# Substitutions in a minibinder against a Parabacteroides protein

The target is a plasmid stabilization system protein from Parabacteroides.

Target sequence: MDIYFTPLAQERLDDIVEYLDITWGKVIKKNFLSEITRCLKLISITPDLFPLFEDSQEVRQCLITYYNTMYYRVKNNQIQILTIWDNRMDPQTLKFILSEFD

Starting binder sequence: NSRRKRRRLRETLDLTDEMVDYFDFLSRYGNFSRRQLASMFERFARYIRAEFRAAGGDDSEIDDALDDLADQFADLGFGEFRRLL

A model of the two together, with the target as the first chain:
Amino acid sequence: MDIYFTPLAQERLDDIVEYLDITWGKVIKKNFLSEITRCLKLISITPDLFPLFEDSQEVRQCLITYYNTMYYRVKNNQIQILTIWDNRMDPQTLKFILSEFD
Amino acid sequence: NSRRKRRRLRETLDLTDEMVDYFDFLSRYGNFSRRQLASMFERFARYIRAEFRAAGGDDSEIDDALDDLADQFADLGFGEFRRLL
């Protein structure tokens, strides 16, 4: 099953990677990318492994690091990475963002 | 072909190690209930069983792999998950 990053998810990934590289250096950036790779491997082998987000019937959550969660769904025979979220931000903003992927 | 099956088995064992490391991380920093973690363990164990069978593993090899998985989870403080196998 193919993995697809939405434009939003790709933008968030690029922003995080740039921030980590500038602020903390390439070792921290590389570690973050390794954690995402591990999550993607696990999602690929068992797309329903991770819990559903709140009352959603399709959106699931995969914790990448203490600060970041990857939100995804299986749709159109595809694993769609919807966004990479900063867990410290307002959860109502997350709900709004996810609601726009109908 | 047996070479493709052996590669599949090795890849599955590598994923087991990654899952154990990831689950250790979840148990320390995640907001998942113990019931959610049990469900995740159960689903991963089913995947391991299915992949070992597809690679030509016999019941003894499958039992050994799942027992090793349960031992690693017991080391993380989740010994009761063994009953889910």

The structures here are computed rather than measured, so read every binding effect as a prediction.

Candidate 1. How does binding shift, if at all, with F to Y at position 32 and M to L at position 40? Prediction: It shifts sharply downward. In the starting binder, loop residue F32 rests against target P51 and Q61, while M40 in helix 2 meets target L49, F50 and P51. The candidate has no reliably modelled placement. An added hydroxyl or a branched side chain may fit this patch poorly, but their effects cannot be separated. The start remains the baseline, meaning the best design so far.

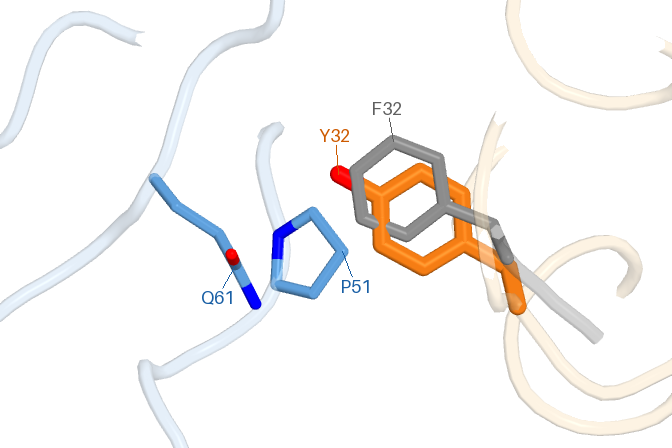
F to Y at position 32, with the old side chain gray, the new one orange, and target P51 and Q61 blue. Throughout, dashed lines are the polar contacts of just the one model drawn; only those that persist from model to model count as bonds in the text.

Candidate 2. What would you expect from L to A at position 15, Y to T at position 22 and R to E at position 43? Prediction: Probably much weaker binding. Binder L15 touches target K41 and I45. Further along helix 1, Y22 nestles among target R38, C39, L42, F50 and L63 and hydrogen-bonds to the L63 backbone. No dependable complex emerges. Shorter side chains plausibly leave gaps, while glutamate could repel target D48, the salt-bridge partner of binder R43.

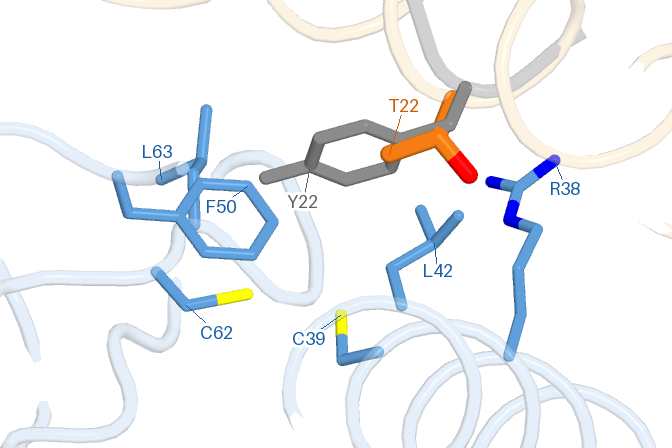
Y to T at position 22, overlaid on the baseline pose, with target R38, L42, F50 and L63.

Candidate 3. True or false: L to N at position 15 with L to A at position 26 binds less tightly than the baseline. Prediction: False; it binds far more tightly. In helix 1, N15 keeps leucine's contact with target I45 but leaves K41, and A26 only grazes target L63, where leucine used to rest. Binder E18 now leans on target K41 and L42, and binder M19 trades target L42 for I45. Less hydrophobic bulk may let the helix settle better, though some other contacts disappear. Both substitutions enter the baseline.

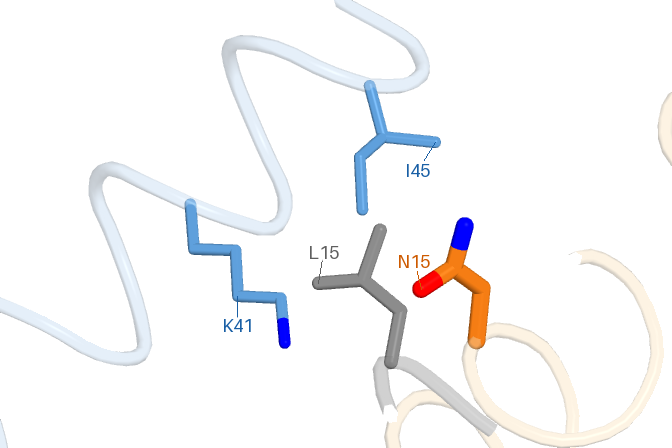
L to N at position 15, with target K41 and I45.

Candidate 4. What happens to binding with N to D at position 15, F to Y at position 25 and M to A at position 40? Prediction: It gets much weaker. In the baseline, N15 meets target I45, F25 in helix 1 covers target strand residues L63, I64 and T65, and M40 meets target P51. The new arrangement is uncertain. Added charge, a more polar ring or lost bulk could each disturb these largely nonpolar contacts.

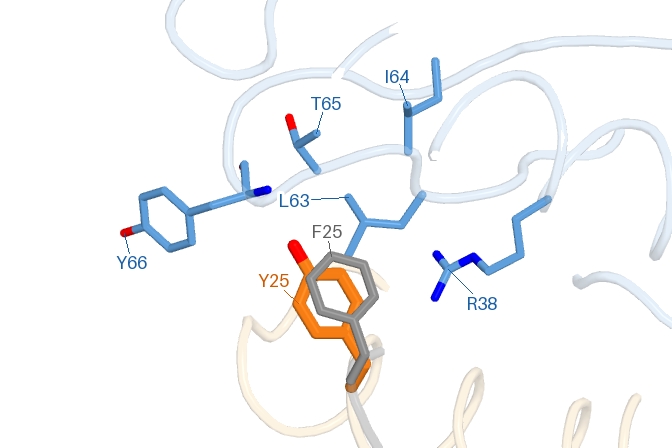
F to Y at position 25, with target L63, I64, T65 and Y66.

Candidate 5. What verdict would you give Y to V at position 22, R to F at position 43 and Y to M at position 47? Prediction: Unfavourable; binding drops steeply. With no trustworthy bound structure, the reasons are inferences. Valine lacks the hydroxyl for a side-chain hydrogen bond to target L63, phenylalanine cannot form a salt bridge with target D48, and methionine replaces a helix 2 ring lying against target I45.

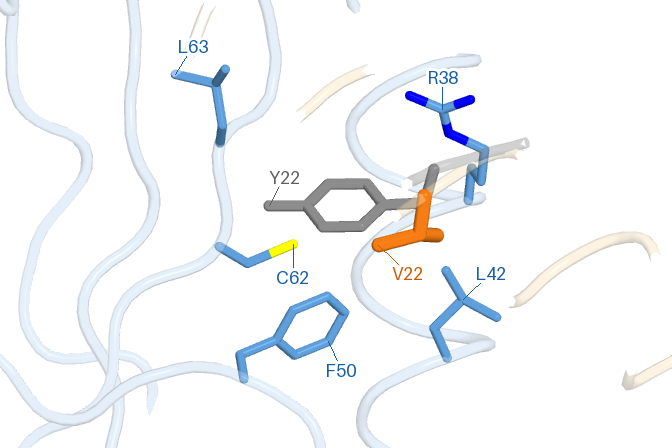
Y to V at position 22, overlaid on the baseline pose, with target L42, F50, C62 and L63.

Candidate 6. Does binding shift with N to F at position 15, Y to M at position 22 and F to L at position 25? Prediction: It shifts far downward. A large ring replaces the small amide beside target I45, while both binder rings that lie against target L63 disappear. Methionine and leucine are hydrophobic but may not reproduce that flat fit. The candidate's own contacts remain unresolved.

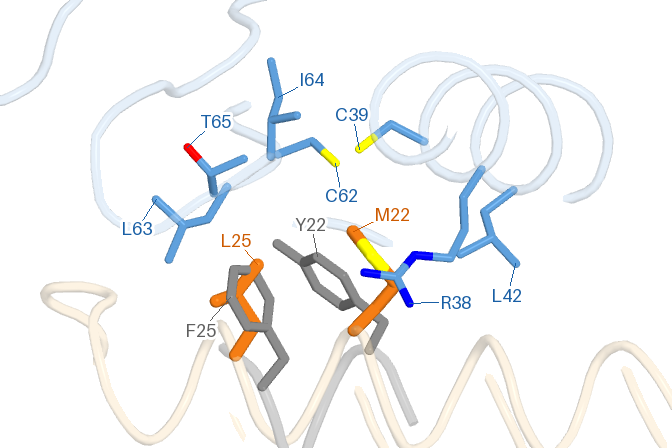
Y to M at position 22 and F to L at position 25, with target L42, L63, I64 and T65.

Candidate 7. What should N to R at position 15, F to Q at position 32 and R to Q at position 43 do to binding? Prediction: Probably weaken it greatly. Binder F32 offers a nonpolar face to target P51 and Q61 that glutamine may not match. Position 43 loses the charge that pairs with target D48, and position 15 gains one near target I45. No convincing placement shows which matters most.

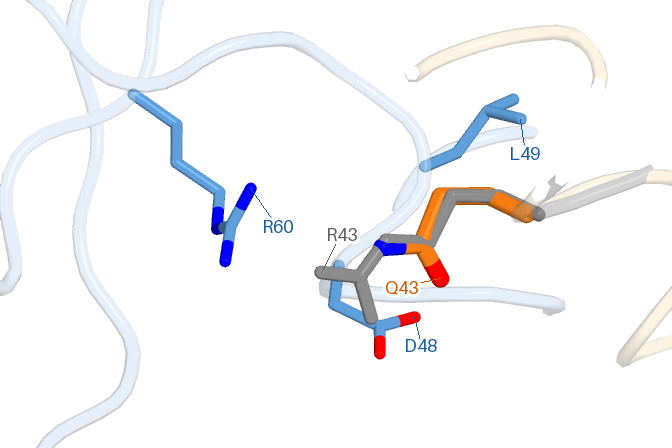
R to Q at position 43, with target D48, L49 and R60.

Candidate 8. True or false: E to R at position 18, M to E at position 19 and F to D at position 44 together loosen binding. Prediction: True, by a wide margin. In the baseline, E18 forms a salt bridge with target K41, M19 touches target I45 and L49, and F44 also meets L49. The variant cannot be placed with confidence. Burying acids against those hydrophobic residues is a likely cost, because charged groups would have to shed water.

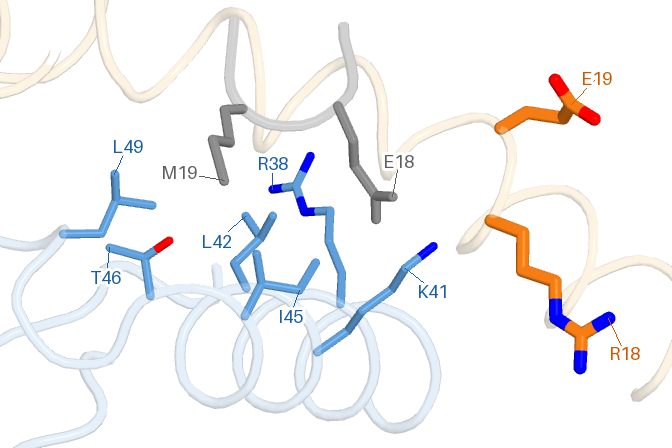
M to E at position 19 and E to R at position 18, overlaid on the baseline pose, with target K41, I45 and L49.

Candidate 9. What happens if we go with E to K at position 18, Y to R at position 29 and R to Y at position 43? Prediction: Binding gets far weaker. These substitutions remove the binder's salt-bridge partners for target K41 and D48, along with the helix 1 ring that meets target Y66. How the candidate would sit is unclear, and no single loss can take the blame.

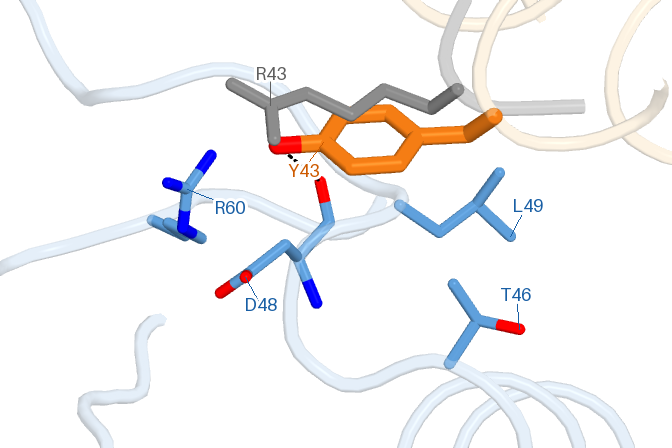
R to Y at position 43, with target T46, D48, L49 and R60.

Candidate 10. What is the verdict on R to A at position 43, A to R at position 50 and S to D at position 60? Prediction: Favourable; binding goes up. Binder A43 still touches target L49, giving up the salt bridge to target D48 but also removing a positive charge near target R60. That relief may help, although earlier candidates that removed the same charge fare badly. In helix 2, R50 skims target I45 and T46, and Y47 gains contact with T46. Binder D60, in helix 3, makes no lasting contact. All three substitutions join the baseline and share the credit.

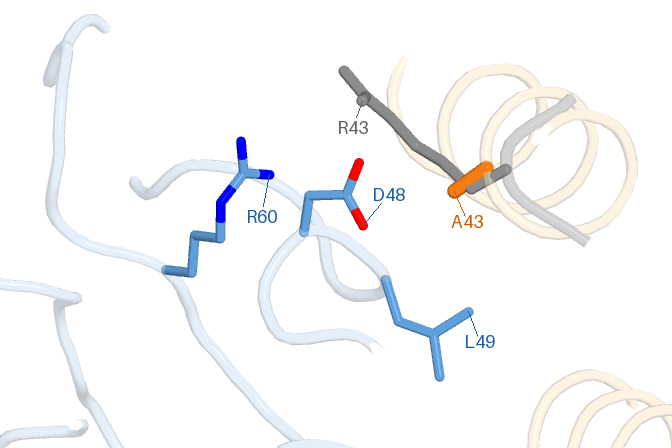
R to A at position 43, with target D48, L49 and R60.

Candidate 11. Which way does binding move, if either, with E to R at position 18 and F to I at position 44? Prediction: It moves upward. Binder R18 replaces a salt bridge to target K41 with a like-charge pairing, I44 in helix 2 keeps phenylalanine's contact with target L49, and binder Y47 leaves target T46. Isoleucine might fit more neatly, but the contacts do not explain the gain. Both substitutions carry forward.

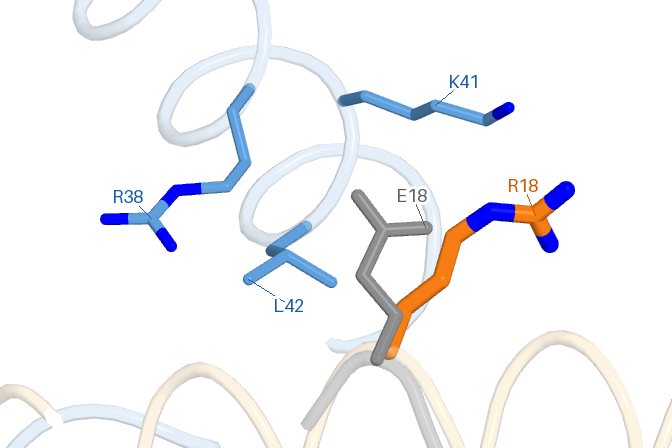
E to R at position 18, with target R38, K41 and L42.

Candidate 12. What would you expect R to E at both positions 18 and 83 to do? Prediction: Probably nothing much. Binder E18 regains its salt bridge to target K41 and its packing against K41 and L42, while position 83 in helix 4 stays out of the interface. The bridge seems to add little, perhaps because water competes for the charges. The baseline stands.

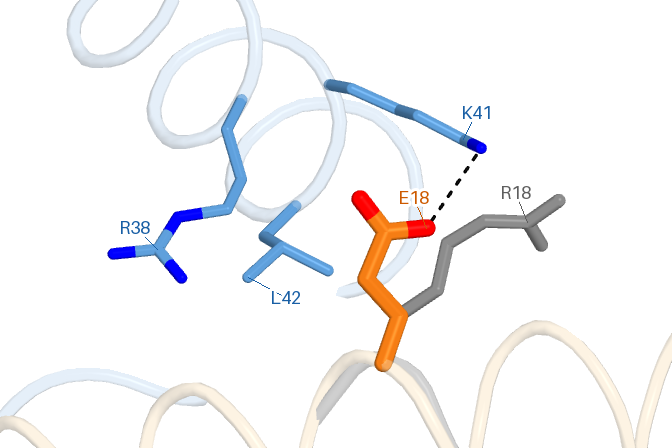
R to E at position 18, with target R38, K41 and L42.

Candidate 13. True or false: R to V at position 18 with Y to L at position 29 binds less tightly than the baseline. Prediction: False; binding is roughly equal. Binder V18 removes the charge near target K41 and touches L42. Binder L29 keeps target Y66 and adds L63, while binder F25 loses target L63 and T65. Gains and losses may cancel, and neither substitution is kept.

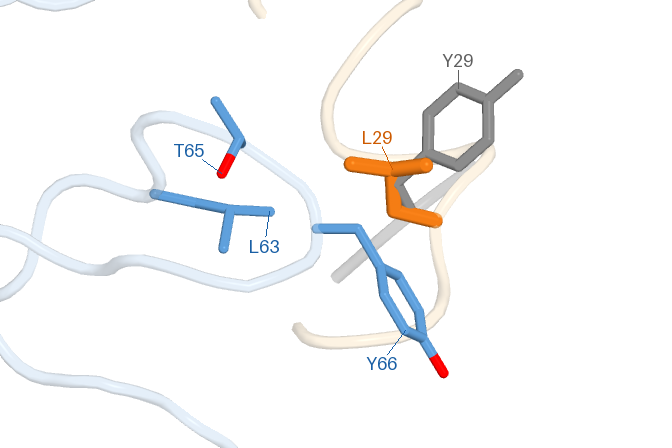
Y to L at position 29, with target L63, T65 and Y66.

Candidate 14. What happens with N to S at position 15 plus R to E at positions 18 and 83? Prediction: Binding is roughly unchanged. Binder S15 only brushes target I45, which asparagine contacts more fully. Binder E18 again pairs with target K41, and E83 has no consistent partner. Once more, restoring the salt bridge brings no evident benefit, and the baseline holds.

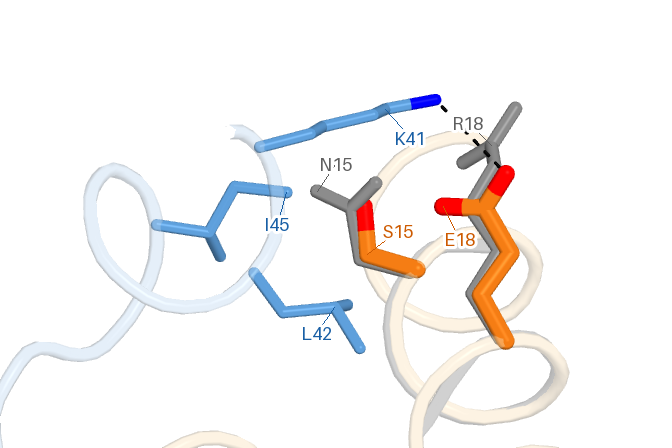
R to E at position 18 and N to S at position 15, with target K41, L42 and I45.

Candidate 15. How would you judge N to S at position 15, D to E at position 24 and A to V at position 70? Prediction: Neutral; binding is flat. Positions 24 in helix 1 and 70 in helix 3 have no persistent target contact before or after. Serine again scarcely reaches target I45, suggesting that close packing from position 15 is optional. The baseline stays.

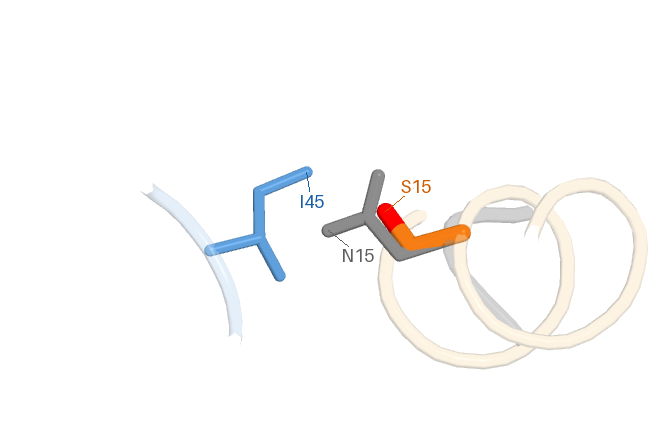
N to S at position 15, with target I45.

Candidate 16. How does binding shift with Y to H at position 22 and A to V at position 26? Prediction: It hardly shifts. Binder H22 loses tyrosine's packing against target C62 and L63, but keeps L42, F50 and the hydrogen bond to the L63 backbone. A ring that can hydrogen-bond may be what this site needs. Binder V26, like alanine, only grazes target L63. Neither substitution is carried forward.

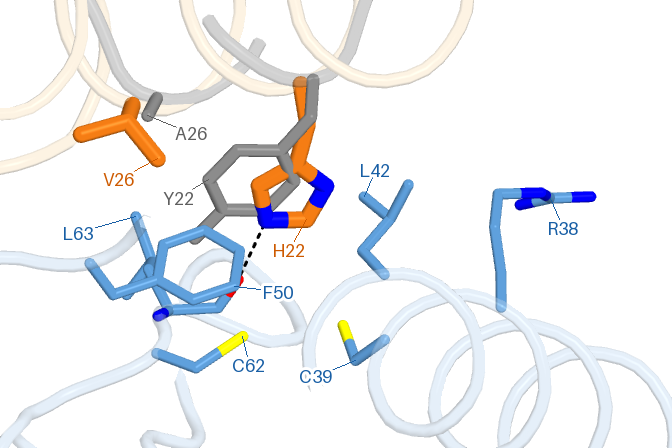
Y to H at position 22 and A to V at position 26, with target L42, F50, C62 and L63.

Candidate 17. What should we expect from F to I at position 25 and R to A at position 46? Prediction: Probably weaker binding. Binder I25 gives up the ring's coverage of target L63, I64 and T65, merely brushing target R38. In helix 2, A46 loses arginine's salt bridge to target D48. Either loss could matter, and a new hydrogen bond from binder Q36 to the target L52 backbone apparently cannot compensate.

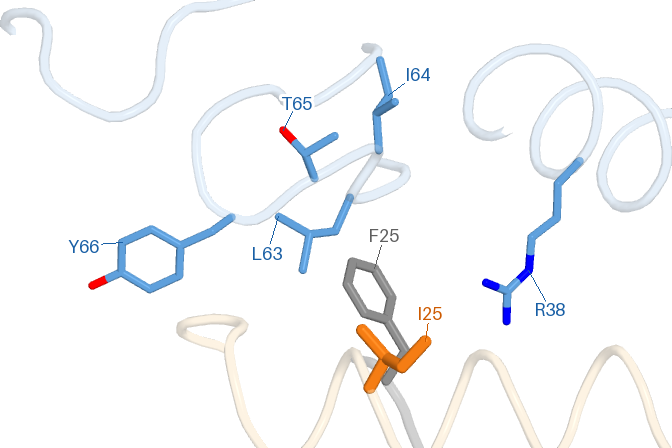
F to I at position 25, with target R38, L63, I64 and T65.

Candidate 18. True or false: M to W at position 19 with Y to L at position 22 weakens binding. Prediction: True, and severely. No credible bound arrangement appears. Tryptophan may crowd the space methionine fills against target I45 and L49, while leucine offers neither tyrosine's flat ring nor its hydrogen bond to the target L63 backbone.

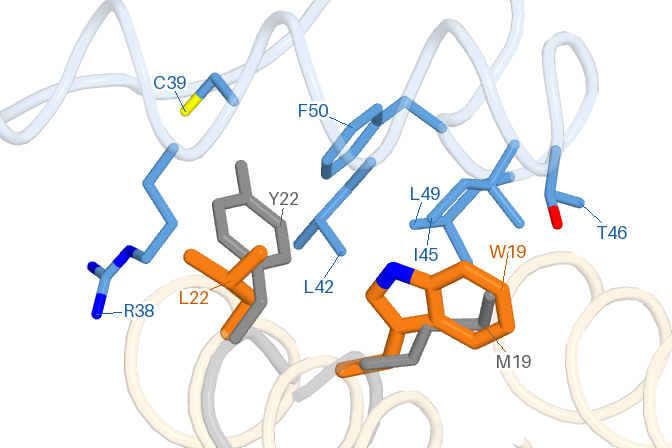
Y to L at position 22 and M to W at position 19, with target L42, I45, L49 and F50.

Candidate 19. What happens with Q to Y at position 36 and M to F at position 40? Prediction: Binding gets weaker. In helix 2, Y36 retains contact with target P51, while F40 keeps target L49 and trades P51 for F50. Binder F32 loses target P51 and Q61, and binder I44 loses target L49, suggesting that the added rings displace their neighbours. The baseline is retained.

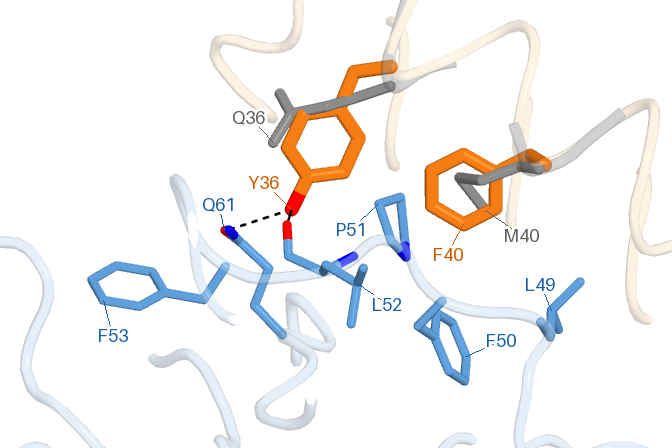
M to F at position 40 and Q to Y at position 36, with target L49, F50, P51 and Q61.

The best design overall is candidate 11, which also carries the substitutions of candidates 3 and 10. It has a confidently modelled interface and is predicted to bind far better than the start.

Final binder sequence: NSRRKRRRLRETLDNTDRMVDYFDFASRYGNFSRRQLASMFEAIARYIRREFRAAGGDDDEIDDALDDLADQFADLGFGEFRRLL

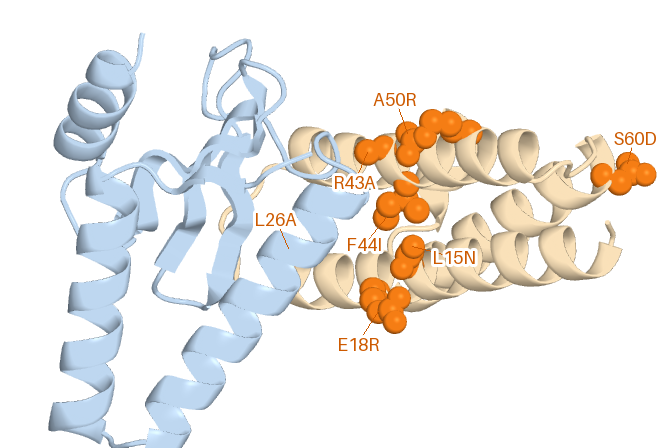
The final complex, with the target pale blue, the binder pale orange and side chains that differ from the start as orange spheres.

What does this target want from a binder? Every candidate combines substitutions, so individual preferences are inferred. In helix 1, the predictions favor a hydrogen-bonding ring at position 22, tyrosine or histidine, lying against target L42 and F50 and reaching the L63 backbone. They also favor phenylalanine at 25 across the target strand, methionine at 19 against target I45 and L49, and tyrosine or leucine at 29 beside target Y66. Compact residues suit the flanks: asparagine or serine at 15, and alanine or valine at 26. Position 18 tolerates either charge, or valine.

Around the target's L49 to P51 loop, the predictions favor nonpolar packing from binder F32, M40, A43 and I44, with binder R46 pairing with target D48 and binder Y47 covering target I45. They argue against acids at binder positions 19 and 44, losing the rings at 22 and 25, and adding rings at 36 and 40 together.